User: The target is Peptidase E from Actinomycetota: MNGSLALVGSGEYLPAMTAFEKSLLEDGITNGKTANYIQIPTAAGRESDESLAYWKRLGQAQADALGVTATYLPIYTRDDAFKQEHVDAIKNSALMYMSGGDPHHLAEVLIDTPVWAAMVENWQSGASLAGCSAGAMVLSAQIPNFRMLKKSPTTGLNLLPEIRVIPHFNKFFKWIPDSAAKVLLHVPNDSILIGVDELTAIVKRSGSTHWTVVGEAKVHVLKGLPDQQLLDGEEIHLSLS

The starting minibinder is: MEEKIKERRKKLIVVGILVEAFYAAQSPSQRKKIEELFDEFEEKFEEKYKNLSDEELKKELEKIIEELKQ

Predicted starting complex, target first:
């Protein structure tokens, strides 16, 4: 049985999201996984040493607040994603979390690697998997591109082939109506586009057929299903079939 | 009507470029500065940016983002 899967708009490791991250950890533990919080900073992998140390401290503080072991995996380059030590650390851990940064770099580092294969296998056997910001975008078939920039698409990790995610939605699209936002992006007609606001997530819990919104703000359905905005506790079936 | 469509397109250029810069930022400090640019462009759009051509707007944004890296 697949573990819980979360698409997070912002707030990884922050107090506002502690309860949500705790719930993901508990889901993995309930499914028989070890209480270990795997933290994957890969999207930030080209940032300065000072920035990476900040990410590590932030993740450690959250794990301390949760009362569990934090395992920060310094997977910054594609070579790092082939290291057996990281593969071994991922196995049987209750929660795997991909934090924000550059979604293109994150995808390029992890795609077709033993680390990504280990993450998928652990999730398929009951571990929780969460992606925040870049970490949410990367789970799609393609990283969403803006039409006006005419950028070549980046192949995603393709765990969720039908879903495209725009994180930080209420920050980035504050002054643009939802109807206009969906026109901006290269999104195939056979895809669902959602915007996830800051400090907000949408999660498909282990054993569920529905996604549930958790957090302070909204999840916006922009394309592929009827236009709507969903608040904390509201559910939706994110599938074209 | 036509001006509203052009205005919308310019806002979308701003959002697209700033979002890509946000994801490419090399530090929390750079990301915070880009967040502030979202606010500045929203606030000053009518005065400074509405009447730039698309190419002028892109060039101006690229200049500002490059300066943030210094």
């Amino acid at each position: 049985m697949n573990g819980s899967l979360a698409l997070v708009g912002s707030g990884e490791y922050l107090p506002a999201m502690t309860a949500f991250e705790k719930s993901l950890l508990e889901d993995g533990i309930t499914n028989g996984k070890t209480a270990n919080y795997i933290q994957i900073p890969t999207a930030a992998g080209r940032e300065s040493d000072e920035s990476l140390a900040y990410w590590k401290r932030l993740g450690q503080a959250q794990a301390d607040a949760l009362g569990v072991t934090a395992t920060y995996l310094p997977i910054y380059t594609r070579d790092d994603a082939f290291k057996q030590e990281h593969v071994d650390a991922i196995k049987n851990s209750a929660l795997m979390y991909m934090s924000g940064g550059d979604p293109h770099h994150l995808a390029e580092v992890l795609i077709d690697t033993p680390v990504w294969a280990a993450m998928v296998e652990n999730w398929q056997s009951g571990a929780s998997l969460a992606g925040c910001s870049a970490g949410a975008m990367v789970l799609s078939a393609q990283i969403p591109n803006f039409r006006m920039l005419k950028k070549s698409p980046t192949t995603g990790l393709n765990l969720l082939p039908e879903i495209r995610v725009i994180p930080h939605f209420n920050k980035f699209f504050k002054w643009i109506p939802d109807s206009a936002a969906k026109v901006l992006l290269h999104v195939p007609n056979d895809s669902i586009l959602i915007g996830v606001d800051e400090l907000t997530a949408i999660v498909k819990r282990s054993g569920s057929t529905h996604w549930t919104v958790v957090g302070e703000a909204k999840v916006h359905v922009l394309k592929g299903l009827p236009d709507q905005q969903l608040l904390d506790g509201e559910e939706i079936h994110l599938s074209l079939s | 009507m036509e001006e509203k469509i052009k205005e919308r397109r310019k806002k979308l250029i701003v959002v697209g470029i700033l979002v890509e810069a946000f994801y490419a930022a090399q530090s929390p400090s750079q990301r915070k500065k880009i967040e502030e640019l979202f606010d500045e462009f929203e606030e000053k759009f009518e005065e400074k940016y509405k009447n730039l051509s698309d190419e002028e707007l892109k060039k101006e944004l690229e200049k500002i983002i490059e300066e943030l890296k210094q």

Reply: All structures and binding effects here are computed estimates, and none has been tested by experiment.

User: What does K11N+E20R+R31E do to the binder?

Reply: It is predicted to bind much more weakly. In the baseline, binder K11 lies against target W175 and I176, while E20 and R31 form salt bridges with target K151 and E47. The variant cannot be placed reliably. Both charge reversals would turn attraction into repulsion, a plausible cause, though no edit is isolated.

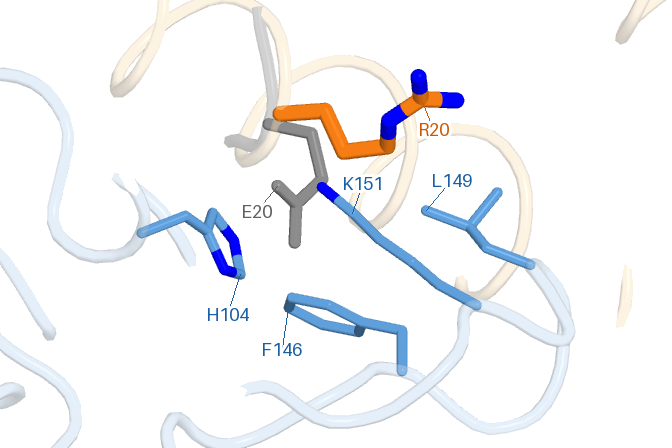
E20R near target H104, L149 and K151, overlaid on the earlier pose, with the old side chain gray, the new one orange and target residues blue. Each close-up shows one of several predicted models, with close polar atoms joined by dashes; a bond that most other predictions lack is treated as absent in the text.

User: What about R8L+F45W?

Reply: Predicted affinity decreases sharply, so the baseline stays. Binder R8 rests on target A180, and F45 on target W175. Greasy replacements look reasonable for such partners, yet the variant finds no dependable pose, and the old contacts do not explain why.

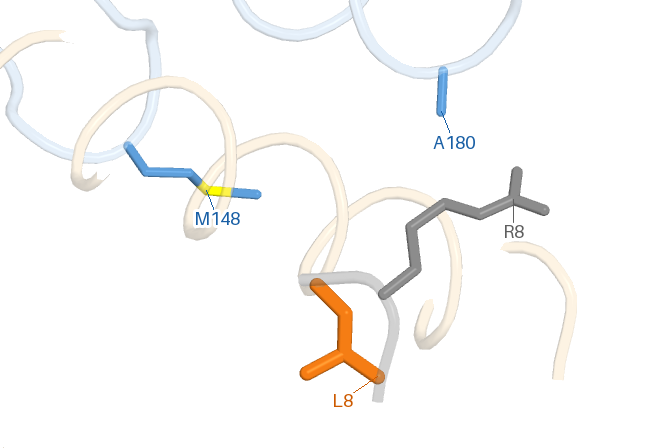
R8L near target M148 and A180, overlaid on the earlier pose.

User: And L12Q+V14A+E20D?

Reply: This variant is predicted to bind worse and is dropped. Binder Q12 still meets target L184, but the smaller A14 loses target W175. D20 touches target F146 and L149 without E20's hydrogen bond to H104 or salt bridge to K151. Any of these losses could contribute.

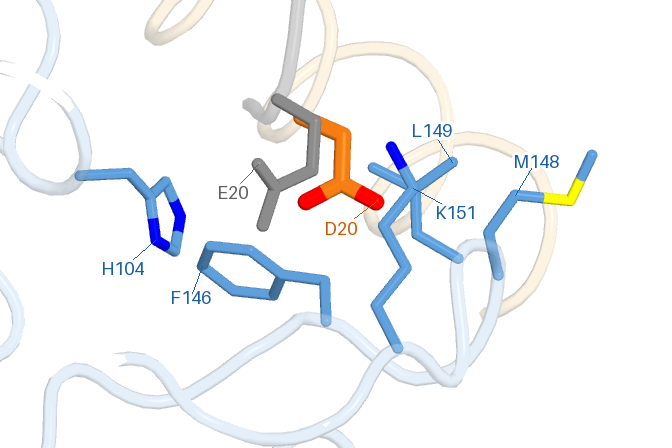
E20D among target H104, F146, L149 and K151.

User: How does L12F+S27W fare?

Reply: It is predicted to bind far worse, leaving the baseline unchanged. Binder F12 spreads from target L184 onto A180 and V183, and W27 in the binder's loop reaches target R46, while binder R9 loses target M148. The bulky rings may shift the fit, but the contacts alone do not account for so large a drop.

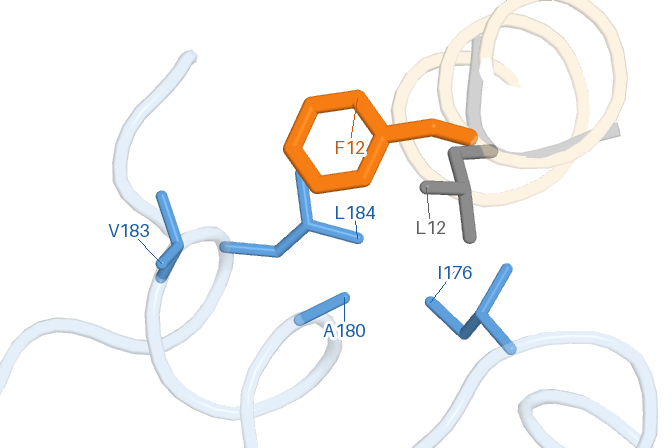
L12F beside target A180, V183 and L184, with the old binder overlaid on the new pose.

User: What happens with R9K+V15L+I17L+Y23L?

Reply: Predicted affinity decreases steeply, and the edits are discarded. All sit in the binder's first helix, where R9 meets target M148, V15 meets F172 and F173, I17 meets L149, and Y23 lies against P103 and M137. The variant's placement is uncertain. Losing the flat ring at 23 or changing the branching at 15 might spoil the fit.

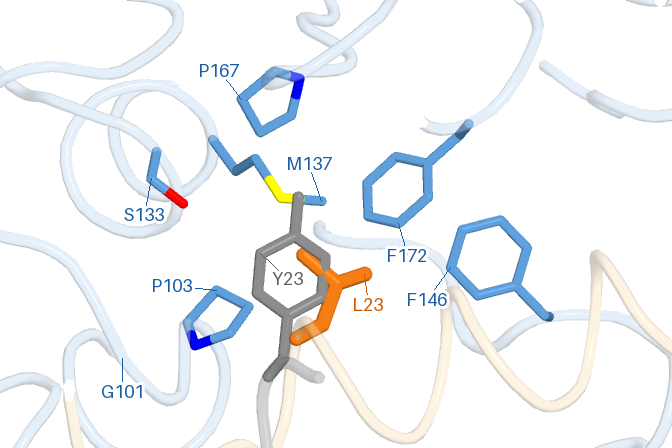
Y23L with target P103, M137, P167 and F172.

User: What does Q26M+S27T do?

Reply: The binder is predicted to bind much more weakly, so neither edit stays. Both loop residues only graze the target around E47 and S51, and the variant has no trustworthy pose. Such light contacts explain little, though the loop's own shape could matter.

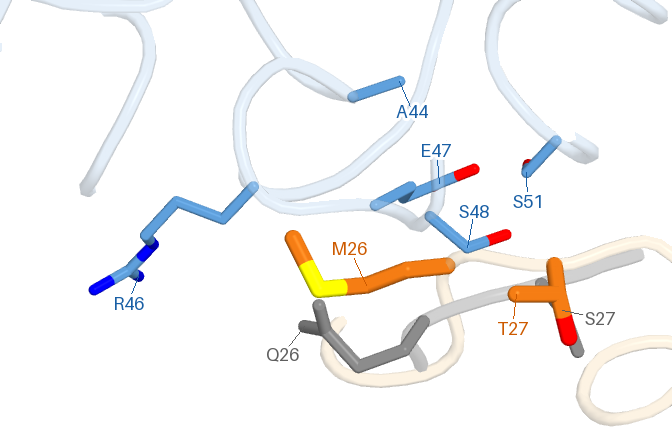
Q26M+S27T near target R46, E47, S48 and S51, overlaid on the earlier pose.

User: And K11F+L12A+V15L+D39W?

Reply: Predicted affinity decreases greatly, and the baseline holds. Binder K11, L12 and V15 cover the target's hydrophobic stretch of F172, F173, W175, I176 and L184, while binder D39 brushes target K171. No reliable pose emerges. Alanine may leave a gap at 12, and V15L again appears in a losing set, but neither is tested alone.

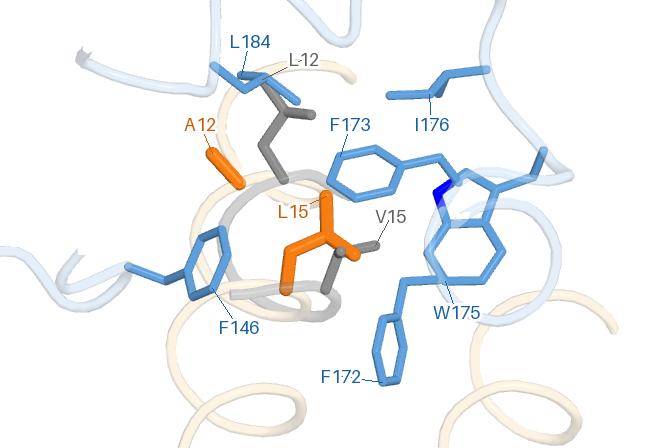
V15L+L12A facing target F172, F173, I176 and L184.

User: How about R8K+Q26N+F38D?

Reply: It is predicted to bind more weakly and is set aside. Binder K8 lets go of target A180, and N26 only skims target E47. Binder D38 still adjoins target F172, but a carboxylate probably suits that ring less well than phenylalanine does.

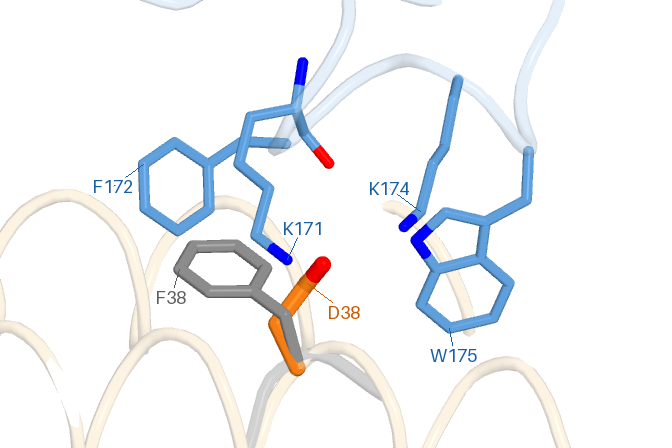
F38D beside target K171, F172 and W175.

User: What comes of L12M+Y23H?

Reply: This pair is predicted to bind more tightly and becomes the baseline. Flexible binder M12 keeps target L184 and adds A180. Binder H23 preserves tyrosine's contacts with target P103 and M137 and its backbone hydrogen bond to D102. Binder Q26 gains a backbone hydrogen bond to target S48, while V15 loses target F172. Either edit could be responsible.

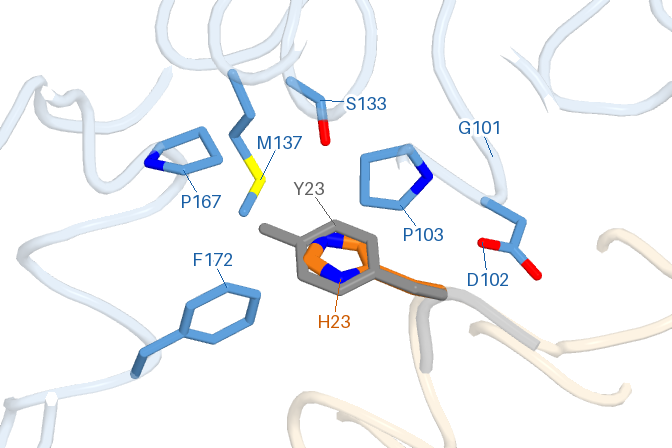
Y23H with target D102, P103 and M137.

User: What about V19T+H23F+S27G?

Reply: Predicted affinity increases, and all three carry forward. Binder F23 gives up the backbone bond to target D102 but extends from P103 and M137 to P167 and F172, suggesting that a nonpolar ring suits this pocket. Binder T19 retains target F146 and F172. G27 remains peripheral, and the neighboring Q26 loses its bond to target S48. The credit cannot be divided.

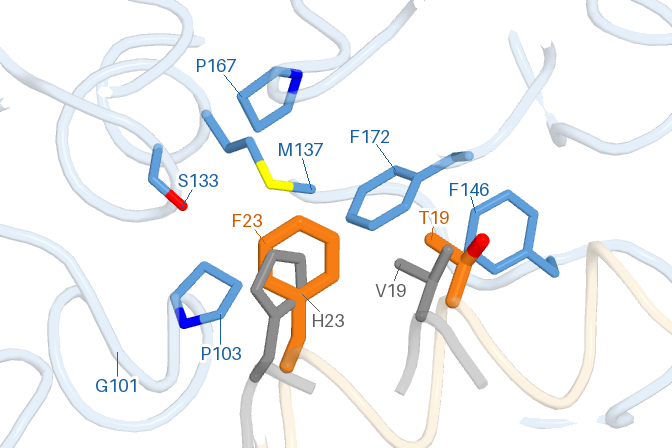
H23F+V19T among target P103, M137, F146, P167 and F172.

User: And R8L+V15I+E20D+F45W?

Reply: The variant is predicted to bind better, making it the new baseline. Binder L8 and I15 both add contact with target I176, plausibly filling out the hydrophobic surface. W45 stays on target W175, D20 loses E20's contact with target L149, and binder D39 gains a salt bridge to target K171. R8L+F45W and E20D belonged to losing steps earlier, so the surrounding sequence appears to matter.

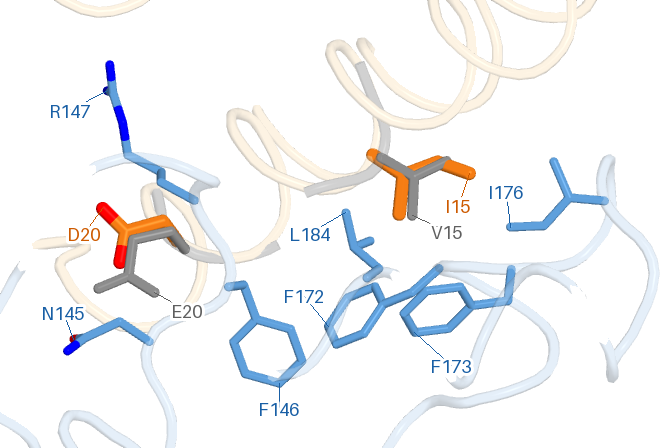
V15I+E20D with target F146, R147, F173, I176 and L184.

User: What does M12I+Q26K change?

Reply: Predicted affinity is about the same, so the baseline stays. Binder I12 keeps target L184 and trades V183 for M148, apparently an even hydrophobic exchange. Binder K26, like glutamine, only brushes target E47 and S48.

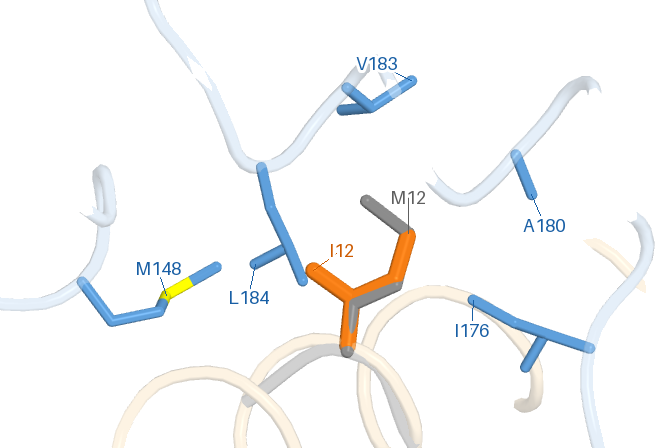
M12I near target M148, V183 and L184.

User: How does I17T+Q26K+E35A fare?

Reply: It is predicted to bind about as well as the baseline and is not adopted. Binder position 17 has no lasting target contact either way, and K26 stays marginal. Binder A35 loses E35's hydrogen bond and packing with target K171 but removes a negative charge near target E198, so these effects may cancel.

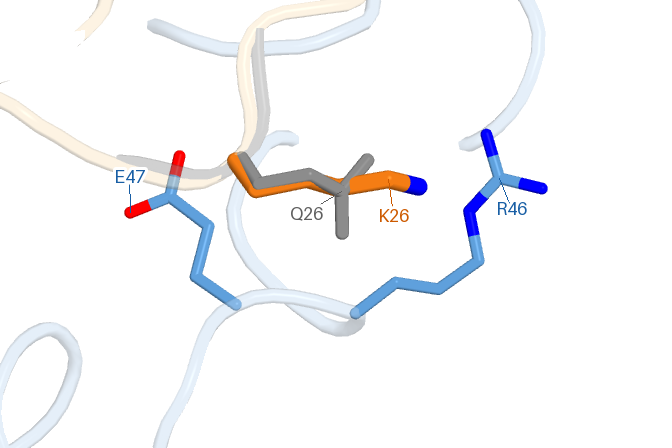
Q26K near target R46 and E47.

User: What about L8P+R31F+E62F?

Reply: This set is predicted to bind worse and is dropped. Binder P8 retains target I176 and A180, though proline can distort a helix. Binder F31 exchanges the salt bridge to target E47 for contact with target W55, and F62 in the binder's third helix reaches target M148. The added contacts may not repay the lost bridge or the strain.

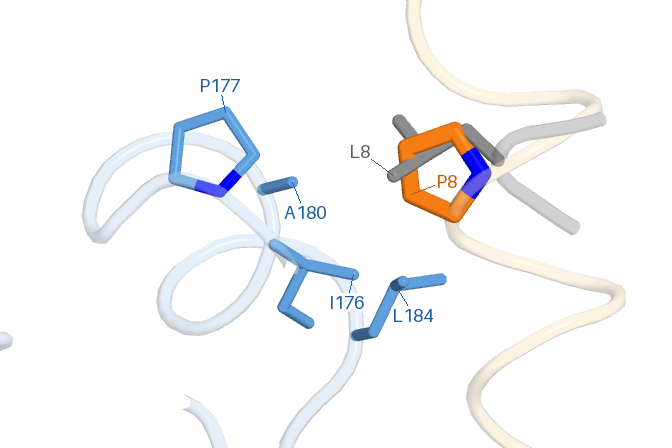
L8P beside target I176, P177 and A180.

User: And G16Y+I17Y+T19I?

Reply: Predicted affinity increases, and the edits join the baseline. Binder G16 scarcely reached the target, whereas Y16 lies against target F146, M148 and L185 and hydrogen-bonds to the backbone of H186. Binder I19 adds target F173 to F146 and F172, while Y17 only grazes target L149. Filling the space at 16 is a likely contributor, though it is not isolated.

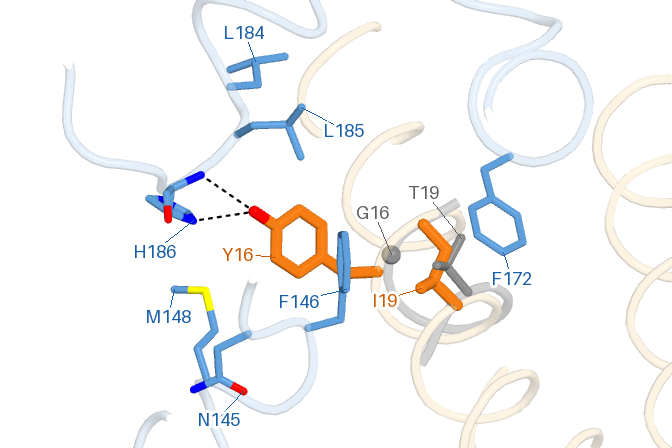
G16Y+T19I with target F146, M148, F172, L185 and H186.

User: Which design is best overall, and what does this target want?

Reply: The best design, predicted to bind far more tightly than the start, carries R8L+L12M+V15I+G16Y+I17Y+V19I+E20D+Y23F+S27G+F45W: MEEKIKELRKKMIVIYYLIDAFFAAQGPSQRKKIEELFDEFEEKWEEKYKNLSDEELKKELEKIIEELKQ

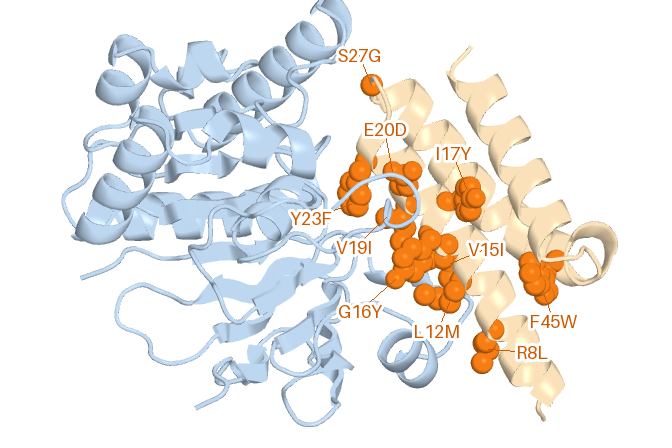
The whole final complex, with the target pale blue, the binder pale orange and side chains that differ from the start as orange spheres.

The predictions favor a hydrophobic face along the binder's first helix. Binder L8, M12, I15 and I19 follow target A180, I176, L184, F173 and F172, with methionine or isoleucine serving at 12. They also favor rings at binder 16, against target F146 and M148 with a hydrogen bond to H186, and at 23, in the pocket of target P103, M137 and P167. Binder F22 and F38 flank target F172, while K11, V14, F41 and W45 gather around target W175.

Around this core, the favored design pairs opposite charges: binder R31 with target E47, D20 with K150, D39 with K171 and K174, and E42 with K174.

The predictions argue against charge reversals at binder 20 and 31, alanine, glutamine or phenylalanine at 12, leucine at 15 or 23, aspartate at 38, proline at 8, and bulkier residues at 27. Each appeared only alongside other edits, so these cautions are tentative.